# Minibinder edits against a Sphingobacteriaceae biotin/lipoyl attachment domain-containing protein

The starting design was a helical minibinder of 83 residues that lay across two surfaces of its target, a biotin/lipoyl attachment domain-containing protein from Sphingobacteriaceae. All structures and binding effects described here were computed, not measured in a laboratory.

Target sequence: MYKIKVNGKFDYELENKSGKVTLNGGDIAADMVKFDNNNYHVLLRYQSYQVEVVDFDQTNKTASIKVNGNVYRLEAKDQFDALLEQLGLNNLNSNKISDIKAPMPGLVLKVLVAEGDEVKKGESLFVLEAMKMENIIKAPADAVVKTIKIKPADKVEKGQLLILFK

Starting design: SNNPAVVPGYAAAGIVFGIGIPPSPRMRMLIRLLERLLAVLNDPNPSEAQFEEVERLIEEAAGEPDDEELLRAVRRMLRRKRQ

The predicted pose of the binder on its target:
Amino acid sequence: MYKIKVNGKFDYELENKSGKVTLNGGDIAADMVKFDNNNYHVLLRYQSYQVEVVDFDQTNKTASIKVNGNVYRLEAKDQFDALLEQLGLNNLNSNKISDIKAPMPGLVLKVLVAEGDEVKKGESLFVLEAMKMENIIKAPADAVVKTIKIKPADKVEKGQLLILFK
Amino acid sequence: SNNPAVVPGYAAAGIVFGIGIPPSPRMRMLIRLLERLLAVLNDPNPSEAQFEEVERLIEEAAGEPDDEELLRAVRRMLRRKRQ
Repeated sequence: MYKIKVNGKFDYELENKSGKVTLNGGDIAADMVKFDNNNYHVLLRYQSYQVEVVDFDQTNKTASIKVNGNVYRLEAKDQFDALLEQLGLNNLNSNKISDIKAPMPGLVLKVLVAEGDEVKKGESLFVLEAMKMENIIKAPADAVVKTIKIKPADKVEKGQLLILFK
Repeated sequence: SNNPAVVPGYAAAGIVFGIGIPPSPRMRMLIRLLERLLAVLNDPNPSEAQFEEVERLIEEAAGEPDDEELLRAVRRMLRRKRQ
């Protein structure tokens, strides 16, 4: 289950169990065809939607998605984040990081921070080109940059160590 | 509103976004562990079978360095509930 916020205002609960998608607990009769990495056609309750993923940040679970020409900003919290909060364990997830590793293979386009910088949770660290998309990789927690092991034009592999924090 | 024939573009965007971020098998395992733990902690009288299930899920989740701190906390919480 995901709690998704659209344009900072509208909250939805999305669940995908065994290919069945529900929205706010209700079944959604949706038919979807992926045309390429960024483009989908969605048929939903008698309406056709042309959907393009403009950008996607897998680490912070954010995206900009264009639907029939209108761009929406989406943010998600997954069920794991919600369970950590309910158990009083959210400090384990949000307050302590030692490094950033590449979430997928790709090409480093930009490095947006420097060694010694203080960063806040959600602050952009670098831009990775993967799956023909620009992925902005953001700090998962407040931290201080110790070592940056990448520069623009570097090719990285999934799990490769990119940034160390103090 | 109440019009079943029309769904806002926000819903279509949310559906595509949600498919793009499916939980990994590892993440699904950790979610199941935390769900079972929460159920035990909220039960005023948990069964021995419930404790044993959480312990088994902890063992299944063991071995990943990135999850060690989480699993230590989970074990501590379970031990306190059992006492």

The binder's first helix rested on the target's β-strands, with binder Tyr10 and Phe17 among aromatic and aliphatic side chains. Its second and fourth helices met a helical stretch of the target bearing Phe80, Leu83, Leu87 and Leu92.

## Trial 1: I19E + E35L + L70Q

I19E + E35L + L70Q was predicted to impair binding, so the starting sequence remained the working design. Binder Ile19 had contacted target Met32, Glu35 had hydrogen-bonded to target Gln79, and Leu70 had lain against target Phe80 and Leu92. The variant could not be placed reliably. Polar groups at nonpolar contacts and the loss of a hydrogen-bonding side chain were both plausible causes.

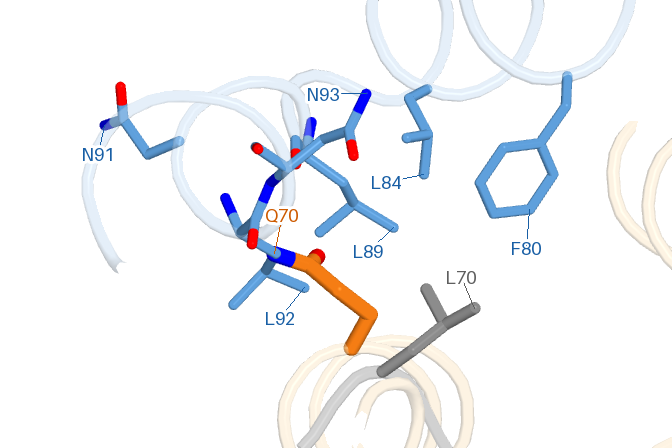
L70Q is overlaid on the earlier pose near target Phe80 and Leu92, with the old side chain gray, the new one orange and target residues blue. Dashes in these pictures mark polar contacts in a single prediction; the description keeps to bonds found in a majority of the models.

## Trial 2: L34W

With L34W, predicted affinity was lower, and the edit was dropped. Binder Leu34 had nestled among target Phe80, Leu83, Leu84 and Leu87. The tryptophan variant had no dependable placement, suggesting that a rigid indole was too large for that space.

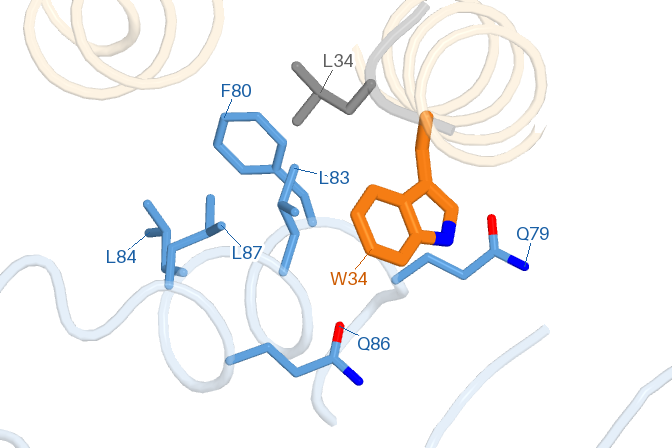
L34W is shown among target Phe80, Leu83, Leu84 and Leu87.

## Trial 3: V7L + L37M + L38I

V7L + L37M + L38I left predicted affinity about the same and was not kept. Binder Val7 had contacted target Leu44, Arg45 and Tyr49, whereas leucine found no consistent partner. Binder Met37 only grazed target Leu87, but Ile38 preserved the contacts with target Gln86 and Leu87. A new contact between binder Ala73 and target Leu89 may have helped offset the losses.

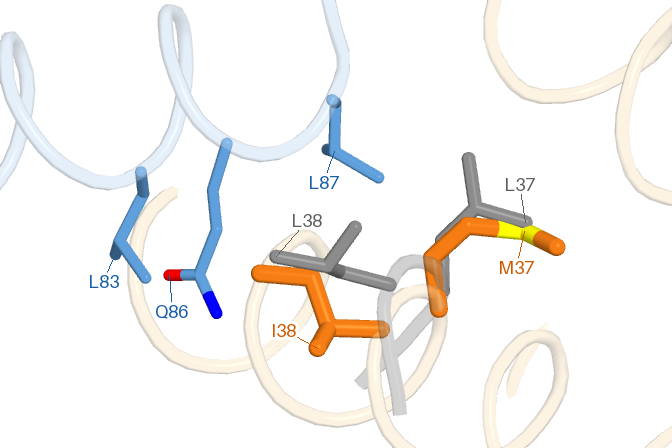
L38I and L37M appear beside target Leu83, Gln86 and Leu87, with the old binder overlaid on the new pose.

## Trial 4: Y10L

Y10L was predicted to improve binding and entered the working design. The tyrosine had met target Val6, Phe10, Tyr12 and Tyr72; leucine kept target Tyr12 and reached Ile4 and Leu23 as the binder shifted. Binder Val6 took up contacts with target Val6, Tyr12 and Tyr72, although others along the first helix were lost. The smaller, wholly nonpolar side chain may have let the helix settle more favorably on the strands.

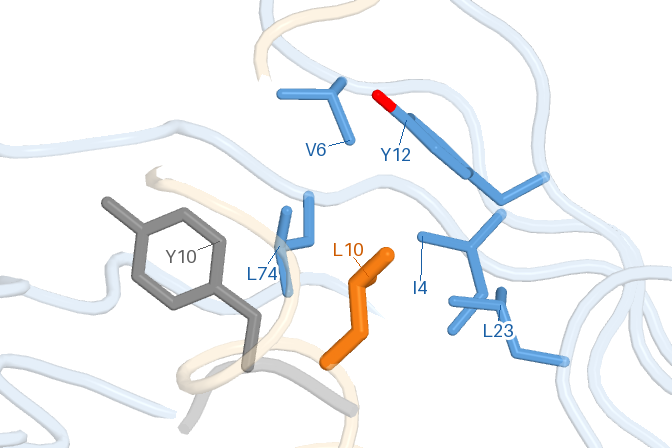
Y10L is shown near target Ile4, Tyr12 and Leu23, with the old binder overlaid on the new pose.

## Trial 5: I31V

I31V came out about level in the prediction and was not adopted. Valine touched target Gln79, Phe80 and Leu83 just as isoleucine had, so the extra carbon seemed to contribute little.

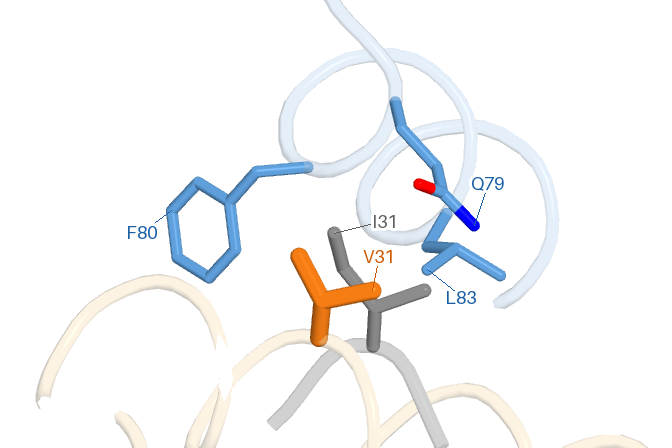
I31V faces target Gln79, Phe80 and Leu83.

## Trial 6: V6M + L41V + A73I

V6M + L41V + A73I made no appreciable difference to predicted affinity, and the working design stood. Binder Met6 retained target Val6 and Tyr72 but lost Tyr12. Binder position 41 gave up a marginal contact with target Leu87, while Ile73 engaged target Leu92 more fully than alanine had. These modest hydrophobic changes may have canceled out.

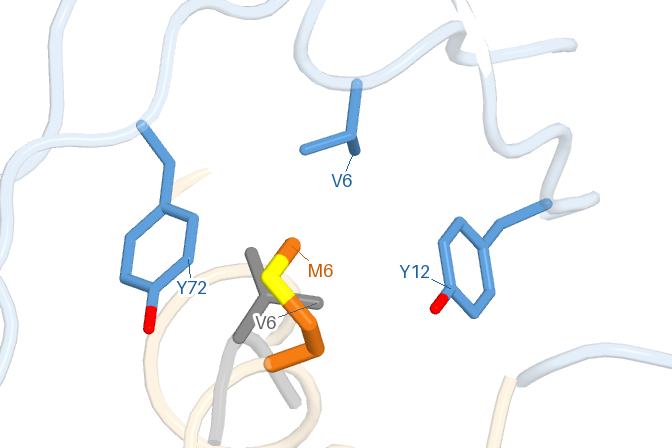
V6M is drawn with target Val6, Tyr12 and Tyr72.

## Trial 7: A5F + G9A + V16L

The A5F + G9A + V16L variant was predicted to bind more tightly and became the working design. Where binder Ala5 had only brushed the surface, phenylalanine spread across target Tyr49, Val67, Asn68, Asn70 and Tyr72. Binder Ala9 met target Tyr72, and Leu16 added target Ile65 to valine's contacts with Val53 and Phe56. Greater nonpolar burial and alanine's stronger preference for helices could both have helped, but no single edit could be credited.

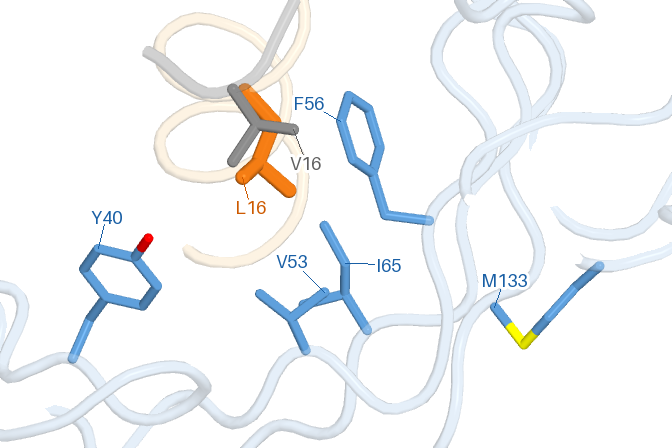
V16L sits beside target Val53, Phe56 and Ile65.

## Trial 8: L10I + A12G + M27R

L10I + A12G + M27R came out behind in the prediction and was set aside. Binder Ile10 traded target Ile4 and Leu23 for Val6 and Leu14, and Gly12 nearly lost target Met32. Binder Arg27 kept target Phe80 and formed salt bridges with target Asp78 and Asp81, but lay near the target's positive Lys61. That repulsion, or a helix loosened by glycine, may have outweighed the new ion pairs.

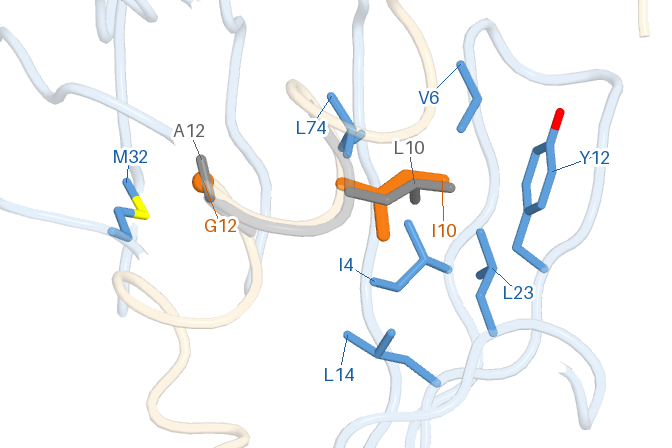
L10I and A12G are shown with target Ile4, Tyr12, Leu14, Leu23 and Met32.

## Trial 9: A9Y

A9Y lowered predicted affinity, so alanine stayed. Tyrosine kept alanine's contact with target Tyr72 and added Val6, Ile65, Val67 and Leu74. However, binder Asn3, Phe5 and Val6 lost their respective contacts with target Tyr72, Asn70 and Val6. The ring probably made room for itself at the expense of the start of the helix.

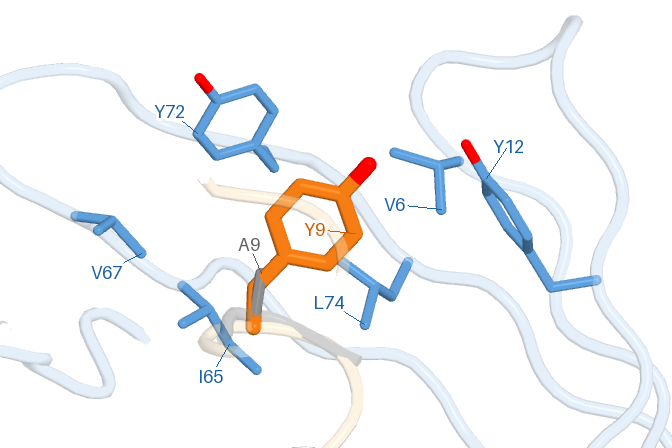
A9Y appears among target Val6, Ile65, Val67, Tyr72 and Leu74.

## Trial 10: V6E + A9F + E35R

The V6E + A9F + E35R variant was predicted to bind more weakly and was discarded. Binder Glu6 lost valine's hold on target Val6 and Tyr12, a patch likely to disfavor charge. Binder Phe9 reached target Val6, Val67 and Leu74, while binder Phe5 left target Tyr49 and Val67, again suggesting crowding by a ring at position 9. Binder Arg35 still hydrogen-bonded to target Gln79, making it a less obvious culprit.

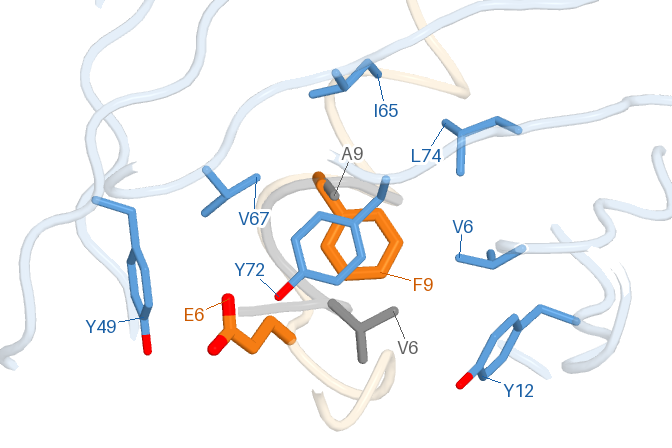
A9F and V6E are drawn near target Val6, Tyr12, Val67 and Leu74.

## Trial 11: P8F + G20S + M77T

Predicted affinity was lower for P8F + G20S + M77T, and none of these edits was kept. Binder Phe8 added target Val42 to proline's contacts. Ser20, however, lacked the backbone hydrogen bond that the binder's glycine had made to target Asn16, perhaps because the loop needed glycine's flexibility. Binder Thr77, shorter and more polar than methionine, lost target Leu87 and scarcely reached Leu89. Either loss could have contributed.

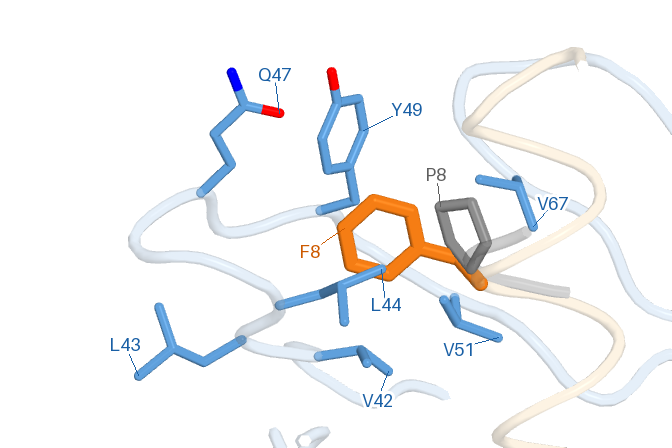
P8F is shown against target Val42, Leu44, Tyr49 and Val67.

## Trial 12: A9V + F17M + L70F

A9V + F17M + L70F came out far behind in the prediction and was rejected. Binder Phe17 had sat among target Tyr2, Phe56, Lys61, Thr62 and Ala76, with a backbone hydrogen bond to Tyr2. In the variant's shifted pose, methionine met only target Asn16. Binder position 9 moved from target Tyr72 to Ile4 and Tyr12, and position 70 from target Phe80 and Leu92 to Leu84 and Leu89. Loss of the aromatic anchor was a likely cause, though this trial did not isolate it.

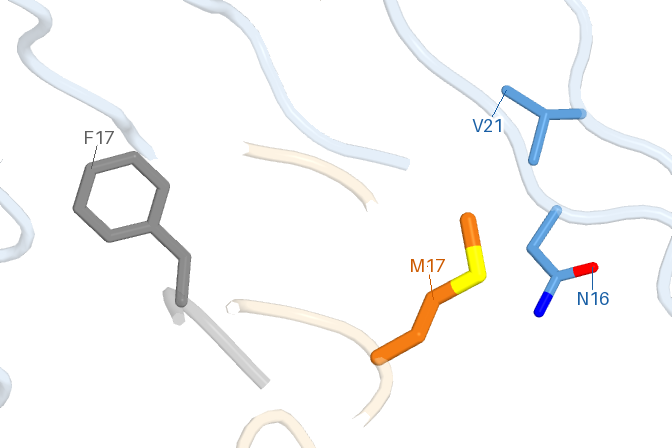
F17M appears near target Asn16 and Val21, with the old binder overlaid on the new pose.

## Trial 13: P8A

With P8A, predicted affinity was higher, and the edit joined the working design. Proline had touched target Leu44, Tyr49 and Val67; after a shift in pose, alanine lay against target Tyr72 and Leu74. Binder Asn3 left target Tyr72 for Leu44 and gained hydrogen bonds to target Arg45 and Gln47, while binder Phe5 left target Tyr49 and Val67. Restoring the backbone NH that proline lacks, while keeping the side chain small, may have allowed the helix to reseat.

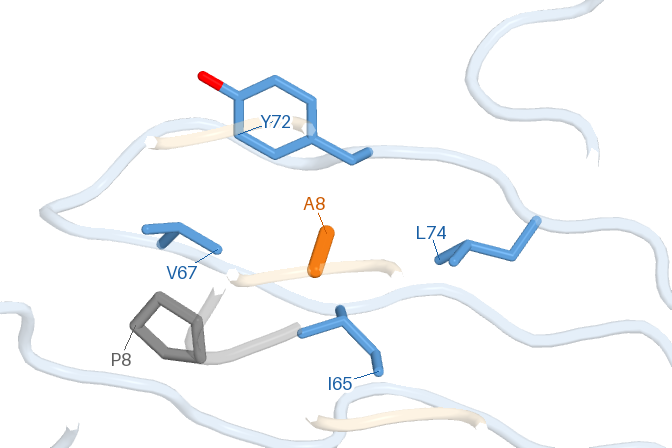
P8A is shown near target Val67, Tyr72 and Leu74, with the old binder overlaid on the new pose.

## Trial 14: F17I

F17I was predicted to impair binding severely, so phenylalanine stayed. Isoleucine still touched target Tyr2 but lost the backbone hydrogen bond to it, along with the contacts to target Phe56, Lys61, Thr62 and Ala76. As a lone edit, it suggested that hydrophobicity was insufficient here without the ring's reach and flat shape.

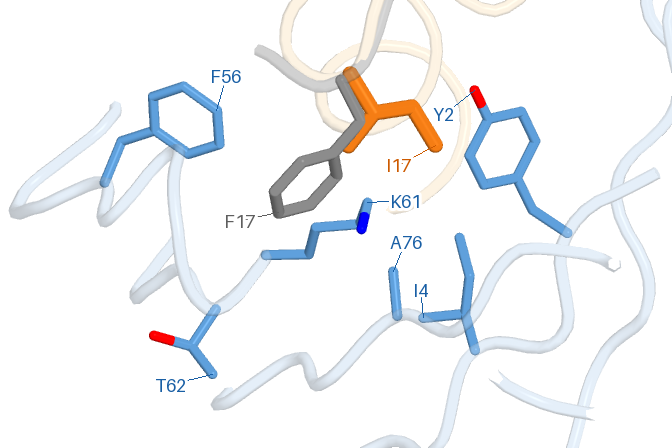
F17I is drawn with target Tyr2, Phe56, Lys61, Thr62 and Ala76.

## Trial 15: N3R

N3R left predicted affinity essentially unchanged and was not carried forward. Binder Asn3 had hydrogen-bonded to target Arg45, Gln47 and Tyr49. Arginine kept the bond to Gln47 and lay against Arg45, bringing like charges together. The contacts did not explain why this cost so little.

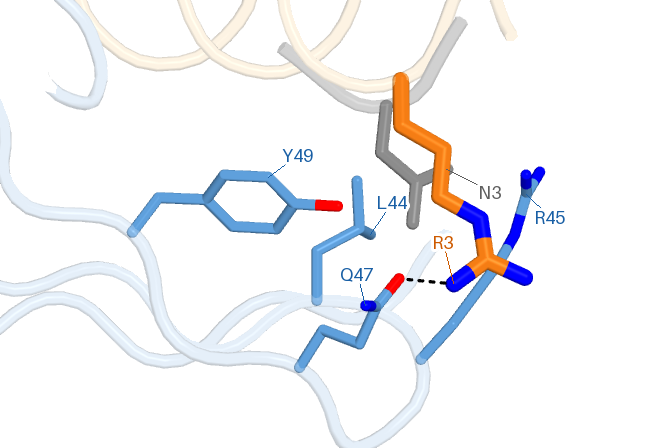
N3R is shown beside target Leu44, Arg45, Gln47 and Tyr49.

## The final design: A5F + P8A + G9A + Y10L + V16L

The best design overall came from trial 13. It was predicted to bind far more tightly than the starting design, with a confidently modelled interface, and all its edits lay in the first helix.

Final design: SNNPFVVAALAAAGILFGIGIPPSPRMRMLIRLLERLLAVLNDPNPSEAQFEEVERLIEEAAGEPDDEELLRAVRRMLRRKRQ

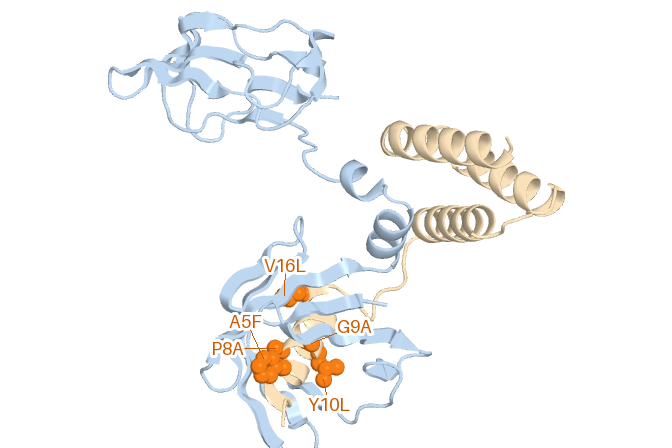
The final complex shows the target in pale blue and the binder in pale orange, with side chains changed from the start as orange spheres.

## What this target wants from a binder

On the target's strands, the predictions favored phenylalanine at binder position 17, beside target Tyr2 and Phe56; both variants lacking it fell far behind. They also favored leucine over tyrosine at position 10 and alanine over proline at position 8. Binder Phe5, Ala9 and Leu16 were favored as a group. Because the pose shifted with small edits, a first-helix residue's partners depended on the surrounding sequence.

On the target's helical stretch, the predictions favored retaining the nonpolar face formed by binder Met27, Leu30, Ile31, Leu34, Leu37, Leu38, Leu70 and Met77, with Glu35 hydrogen-bonded to target Gln79. Conservative edits at binder positions 31, 37 and 38 were tolerated.

The predictions argued against tryptophan at binder position 34 and a bulky ring at position 9, even when that ring touched more of the target. Less certainly, since the evidence came from combined edits, they disfavored replacing binder Gly20 or putting charged or polar side chains at hydrophobic contacts such as binder positions 6, 19, 27, 70 and 77.